# A minibinder against an Fe2+/Zn2+ uptake regulation protein

The surface covered by this binder was a patch of helices, adjoining loops and a short stretch of strand on an Fe2+/Zn2+ uptake regulation protein. The binder was a helical miniprotein of 94 residues, and its starting version could not be placed on the target with confidence. Every structure and binding effect here came from a prediction model, so each is at best a reasonable guess and none was measured.

Target sequence: MGINRISQGSAPKLGVRSTRQRKAVIDVLEEIDNFASAKEIHHELSTREHNVGLTTVYRTLQSLADIGAVDVLTVTGGETLYRQCHDEGHHHHLVCTNCGRTVEIDGGPVETWAQEIATKNGFALSSHEAEIFGLCADCKEKVT

Starting binder: QSKKELLLEEVDKLGEKELKSMPKKFQDELKNAFKDMIDKEVDKLTSDDAIEEFADKAFDKFLEKNENSFTDKYITPMTKFYDEFEIFVIKLNQ

A model of the two together, with the target as the first chain:
């Protein structure tokens, strides 16, 4: 039986255009180094004369997220933000809700607190997630 | 059966196959974006780059309309729909 020929089970063949577009998205992610929406990434690509569609940006971001190459964050209002993933570790982020400026925070204090809470209540700690949202100094000045 | 008719039928087939997890509004809007462009541009779908540009434009129109309600969960079925459509058109051109 020739079932192994089912095209749905195969990734689309990547051409030179698709490889170039993927690299362009990655380069923007590396340069921004902040959480950004797919639309903001797409806009940045346009300013660099990359004719990359928004669909291609989403497809690339999804592919990168699937392999753990980008951090994905959903903010209040349901928008998804993306950033190049740094070295693996229990990193937490402080994120400006206005401009997306992001600071990586040492997770040690949060890990310690989480372990203490789990132990106090008789739990075995398996994981935790903590993200901190606020306004950066520049955005805070604009609001006031 | 014309190329246009085959593509319109495949959009419906892929919609039923891949988009069921999405709210009905988004399913209909995505399918209609592809169908409207097929009606206008089927003769341009002759190369891999043209097929990608076509799908990019259709998806972009959908996303401009619906971006605020879009979530990670829906990105996966949408990209699968896109990929299978491209594969179908590439095979159809052969």

Each design was made from, and compared with, the best design so far, called the template. Residues belong to the binder unless marked as the target's.

## Helices 3 and 4 near target R59

Looking at E52D in helix 3, the predicted binding verdict was neutral. The mutation shortened the side chain and kept its charge. Neither version had a reliable pose to interpret, and the starting design remained the template.

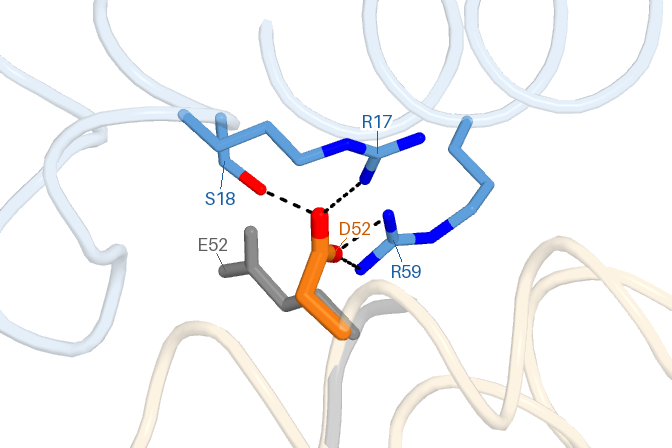
E52D near target R17, S18 and R59, with the old binder laid onto the new pose, the old side chain gray, the new one orange and target residues blue. Each close-up shows one of several predicted models, with close polar atoms joined by dashes; the discussion ignores those that don't recur across predictions.

The Y82V variant, set against the template, was predicted to be a stronger binder. The complex now had a credible pose, with V82 in helix 4 resting against target R59. Removing the bulky ring may have let the helix settle there. Y82V was carried forward.

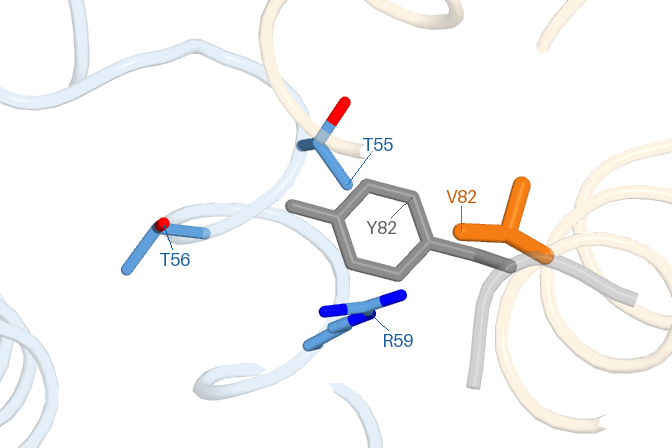
Y82V beside target T55, T56 and R59.

## Around target Y58 and K39

The helix 4 mutation D72Y greatly weakened modelled binding. D72 had hydrogen-bonded to target Y58 and to the backbone of target T80, despite lying near the like charge of target E79. With tyrosine the pose became uncertain, probably because a large ring could not reproduce those close polar contacts.

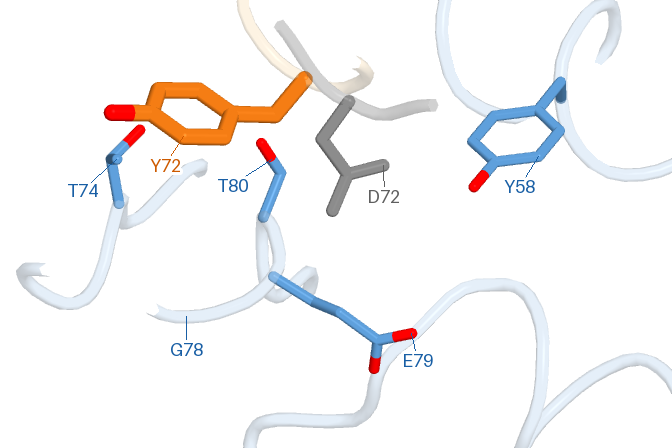
D72Y among target Y58, G78, E79 and T80.

Due to D72I, the predicted interaction was severely undermined. Isoleucine is smaller than tyrosine, yet the binder again lacked a dependable placement. Its side chain cannot form hydrogen bonds, which suggested that polarity mattered here as well as size. D72 stayed.

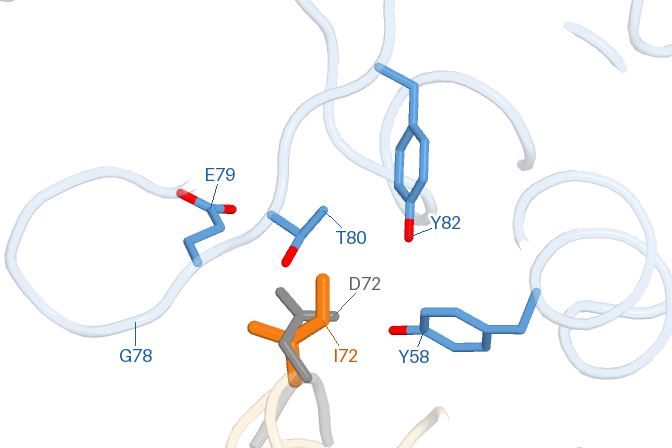
D72I among target Y58, G78, E79 and T80.

For I75L, a turn further along helix 4, the computed verdict was unfavorable. I75 had lain against target Y58, whereas leucine left the pose unresolved. The two residues are isomers, so the fit against the ring plausibly depended on where the side chain branched.

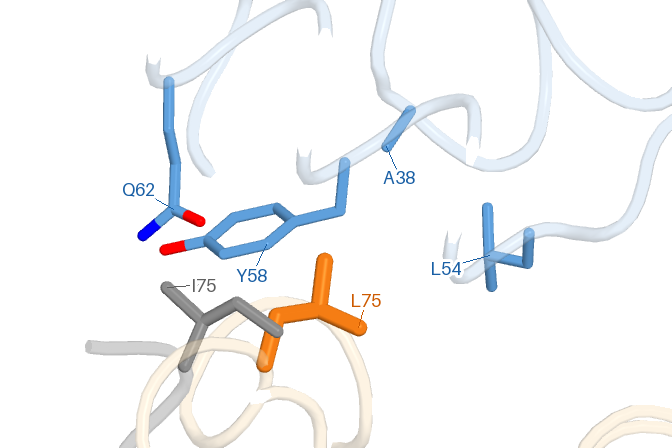
I75L with target A38, L54, Y58 and Q62.

The N66D variant was expected to bind about as well as the template. N66, in a binder loop, had hydrogen-bonded through its backbone to target K39, while aspartate made no lasting contact. That bond appeared dispensable, and the mutation was not kept.

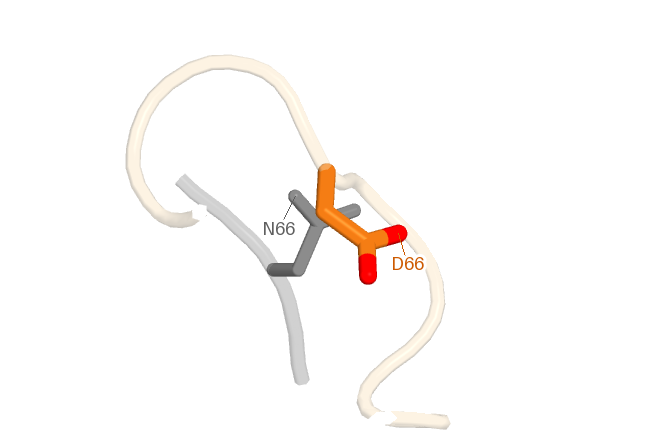
N66D, with no target residue close enough to draw.

In helix 3, L63K sharply weakened predicted binding. Leucine had nestled against target L54 and Y58, with a backbone hydrogen bond to target K39. Lysine gave no trustworthy pose, presumably because its charge was costly to bury against that nonpolar patch.

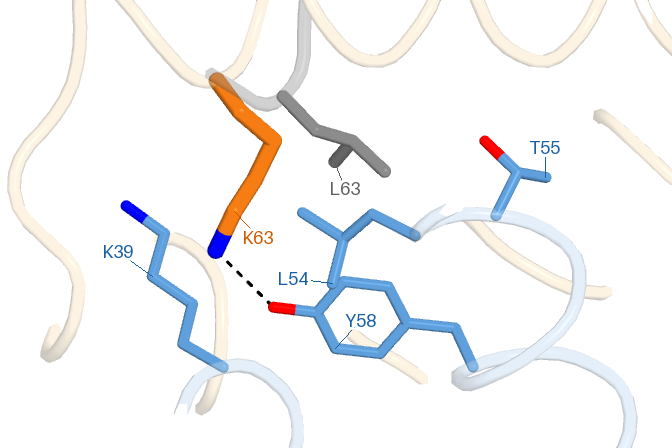
L63K with target K39, L54, T55 and Y58.

Due to T79L in helix 4, the modelled interaction was greatly reinforced. Threonine had touched target Q62, while leucine lay against target Y58 and R59. The larger hydrophobic side chain probably covered the ring and the arginine's carbon chain better. Elsewhere, T71 traded packing against target Y58 for a hydrogen bond to it, and D56 lost a hydrogen bond to target T56. T79L joined Y82V in the template.

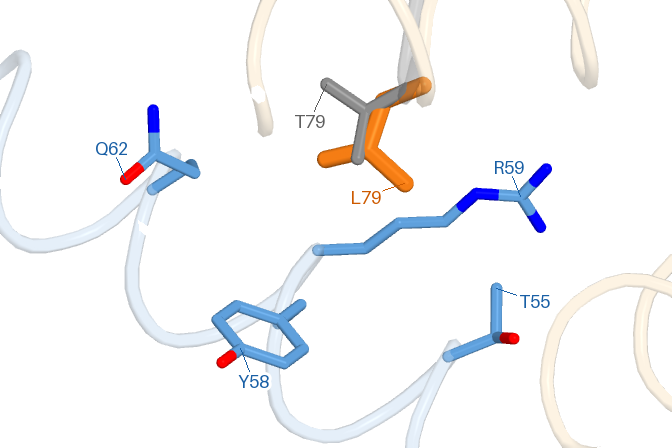
T79L facing target T55, Y58, R59 and Q62.

## Acidic side chains along the binding face

Looking at E53D in helix 3, the computed verdict was neutral. Glutamate had only grazed target R17, and the shorter aspartate held no consistent contact. Little seemed to rest on that touch, and E53 stayed.

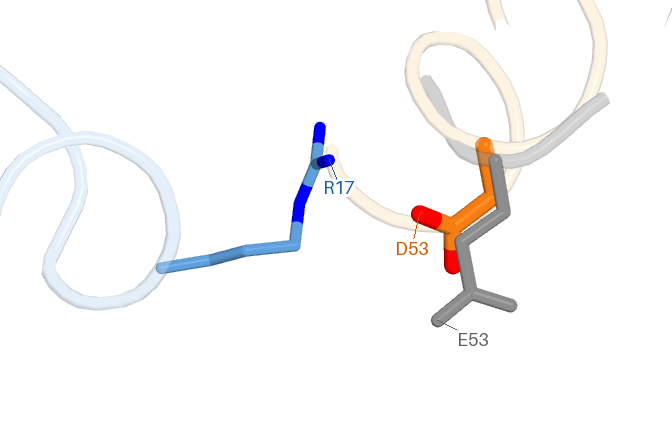
E53D near target R17.

The D72N variant, set against the template, was a weaker binder in the prediction. Asparagine kept the hydrogen bond to target Y58 and the packing against target T80, and it removed the charge beside target E79. However, it lost the bond to the backbone of target T80. Contacts also changed at E52 and T71, but all three replacements at position 72 were consistent with that backbone bond being worth some repulsion.

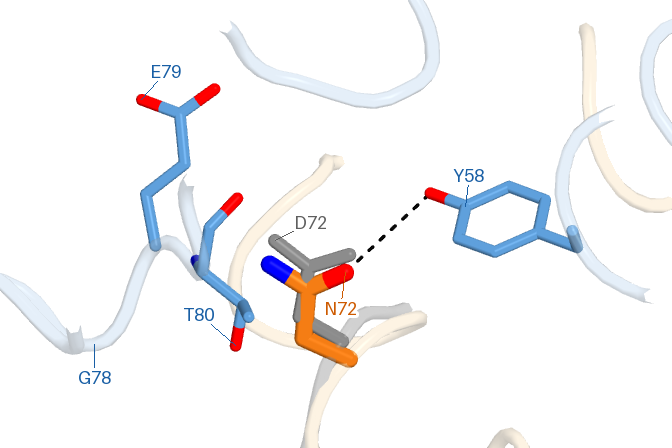
D72N among target Y58, G78, E79 and T80.

The helix 3 mutation D60H weakened computed binding. Aspartate had hydrogen-bonded to the backbone of target L54 and T55 and to the latter's side chain, while histidine merely leaned on target L54. A carboxylate suits the exposed backbone amides at the start of a helix, which likely explained the preference. D56 picked up similar backbone bonds, apparently without making up the loss.

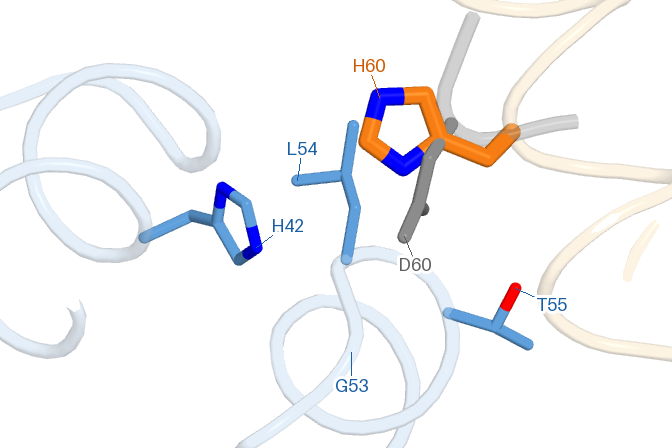
D60H with target H42, G53, L54 and T55.

## Helix 4 opposite target R59

Due to L79W, the expected interaction was badly undermined. Tryptophan kept leucine's contacts with target Y58 and R59 and added target T55, while N68 lost a hydrogen bond to target K39. These contacts did not explain so large a drop, though the rigid ring may have been too bulky. L79 stayed.

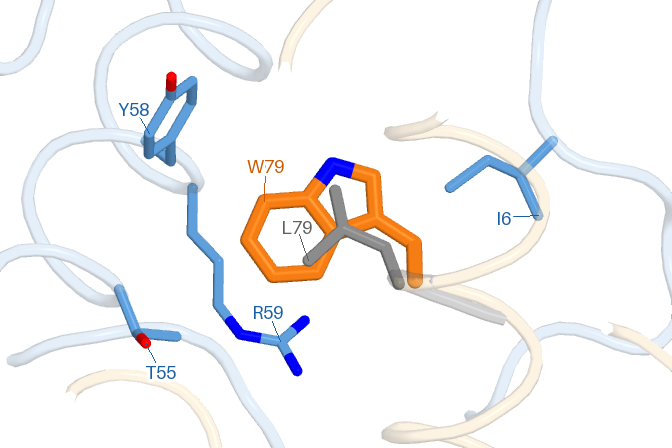
L79W near target T55, Y58 and R59, with the old binder laid onto the new pose.

For V82R, the predicted verdict was favorable. Valine by now only brushed target R59, whereas arginine packed against it despite their shared charge. E52 also gained a salt bridge to target R59 and hydrogen bonds to target S18 and the backbone of target G15. These gains may have outweighed the repulsion and the loss of the bonds from L63, T71 and D83 to target K39, Y58 and R59, respectively. The template now carried R82 with L79.

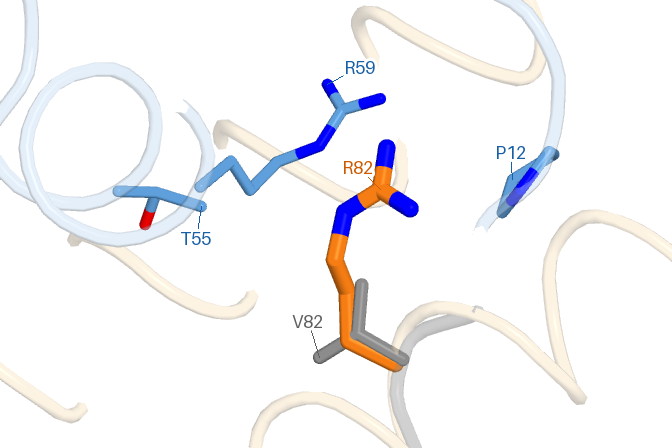
V82R near target P12, T55 and R59, with the old binder laid onto the new pose.

The R82H variant was modelled as a weaker binder than this template. Histidine touched target T55 and hydrogen-bonded to target R59. The L63, T71 and D83 bonds returned and the new E52 bonds disappeared, suggesting that the arrangement around E52 was the more valuable. R82 was retained.

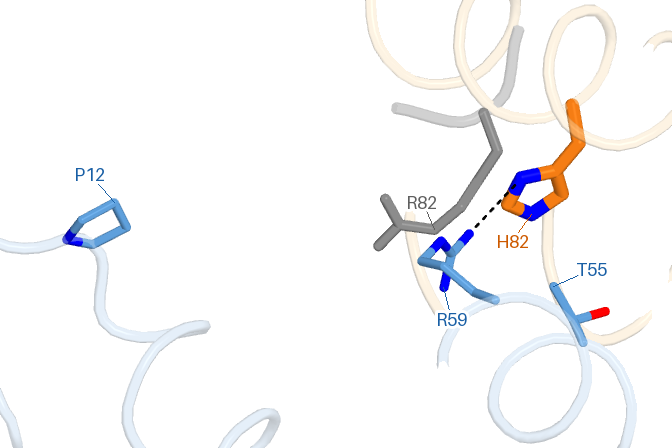
R82H near target P12, T55 and R59.

## Helix 1

The mutation L8K in helix 1 left predicted binding essentially as it was. Neither leucine nor lysine made a persistent target contact, which probably explained why the added charge mattered little. It was not carried forward.

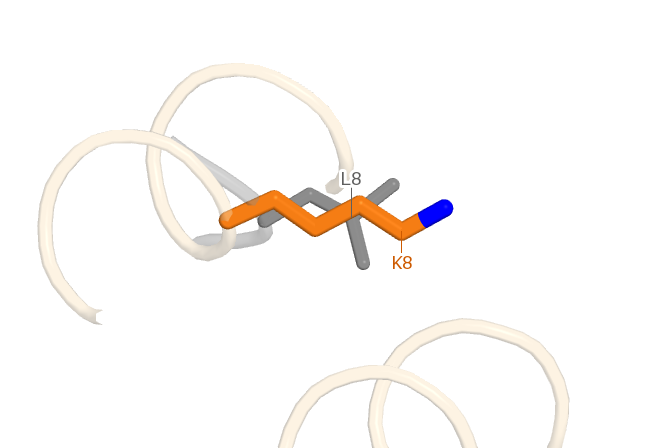
L8K, with no target residue close enough to draw.

## Side chains around target T55

Due to D56S in helix 3, the computed interaction was heavily undermined. Aspartate had formed salt bridges with target R17 and R59 and held target T55 through packing and a backbone hydrogen bond. Serine only skimmed target G53, T55 and T56. The pose shifted and E52 lost its bonds, although R82 found new ones. A negative charge between the two target arginines appeared to hold the binder in register.

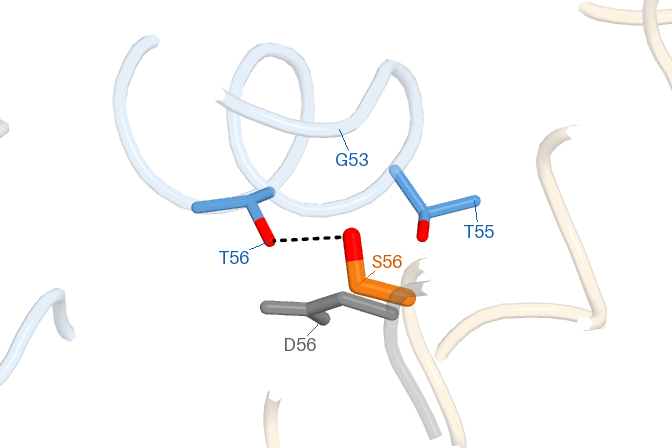
D56S near target G53, T55 and T56, with the old binder laid onto the new pose.

Looking at L63D, the modelled verdict was strongly unfavorable. Leucine had covered target L54, T55 and Y58, while aspartate scarcely reached target L54. The binder moved, and D56 lost its grip on target T55. Together with L63K, this implied that the patch suited a hydrophobic side chain far better than a charge of either sign.

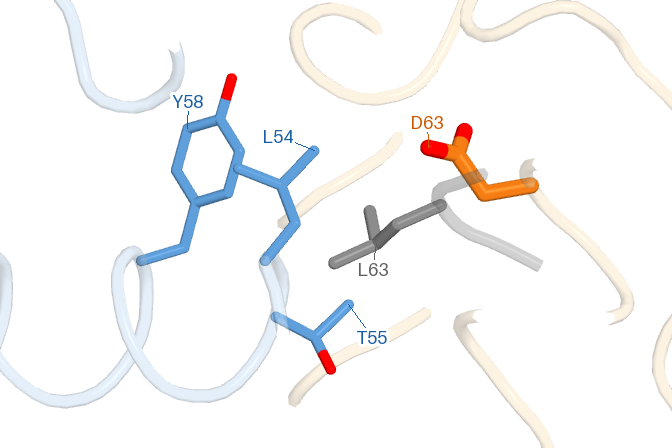
L63D facing target L54, T55 and Y58.

The R82W variant, set against the template, was predicted to be a much weaker binder. Tryptophan still lay against target R59, but the pose changed. D83 regained its salt bridge to that arginine, while E52 lost its bonds to target G15 and R59. As with tyrosine and histidine, a ring seemed to fit here less well than a flexible chain.

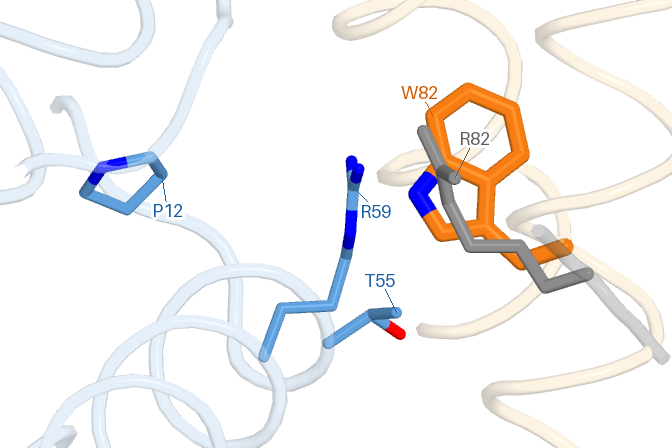
R82W near target P12, T55 and R59.

## The interface as a whole

The best design was the one produced by V82R, differing from the start by T79L and Y82R. It was predicted to bind far better than the start, with a confidently modelled interface.

Final binder: QSKKELLLEEVDKLGEKELKSMPKKFQDELKNAFKDMIDKEVDKLTSDDAIEEFADKAFDKFLEKNENSFTDKYITPMLKFRDEFEIFVIKLNQ

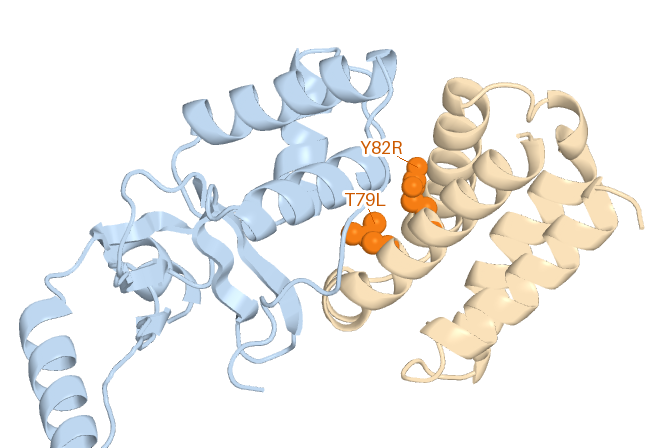
The final complex, with the target pale blue, the binder pale orange and the side chains changed by T79L and Y82R as orange spheres.

The predictions favored an interface carried by helices 3 and 4. Its center called for medium-sized aliphatic side chains, L63, I75 and L79, around target Y58. Aspartates were preferred around that center: D56 between target R17 and R59, D60 at the backbone of target L54 and T55, and D72 at target Y58 and T80. Arginine was the best residue tried at position 82, possibly through the accompanying E52 contacts.

The mutations tried at positions 8, 53 and 66 made little computed difference, and position 52 was varied only before a reliable pose existed. The predictions disfavored charge at 63, altered branching at 75, tryptophan at 79, aromatic rings at 82, and every tested replacement of the aspartates at 56, 60 and 72.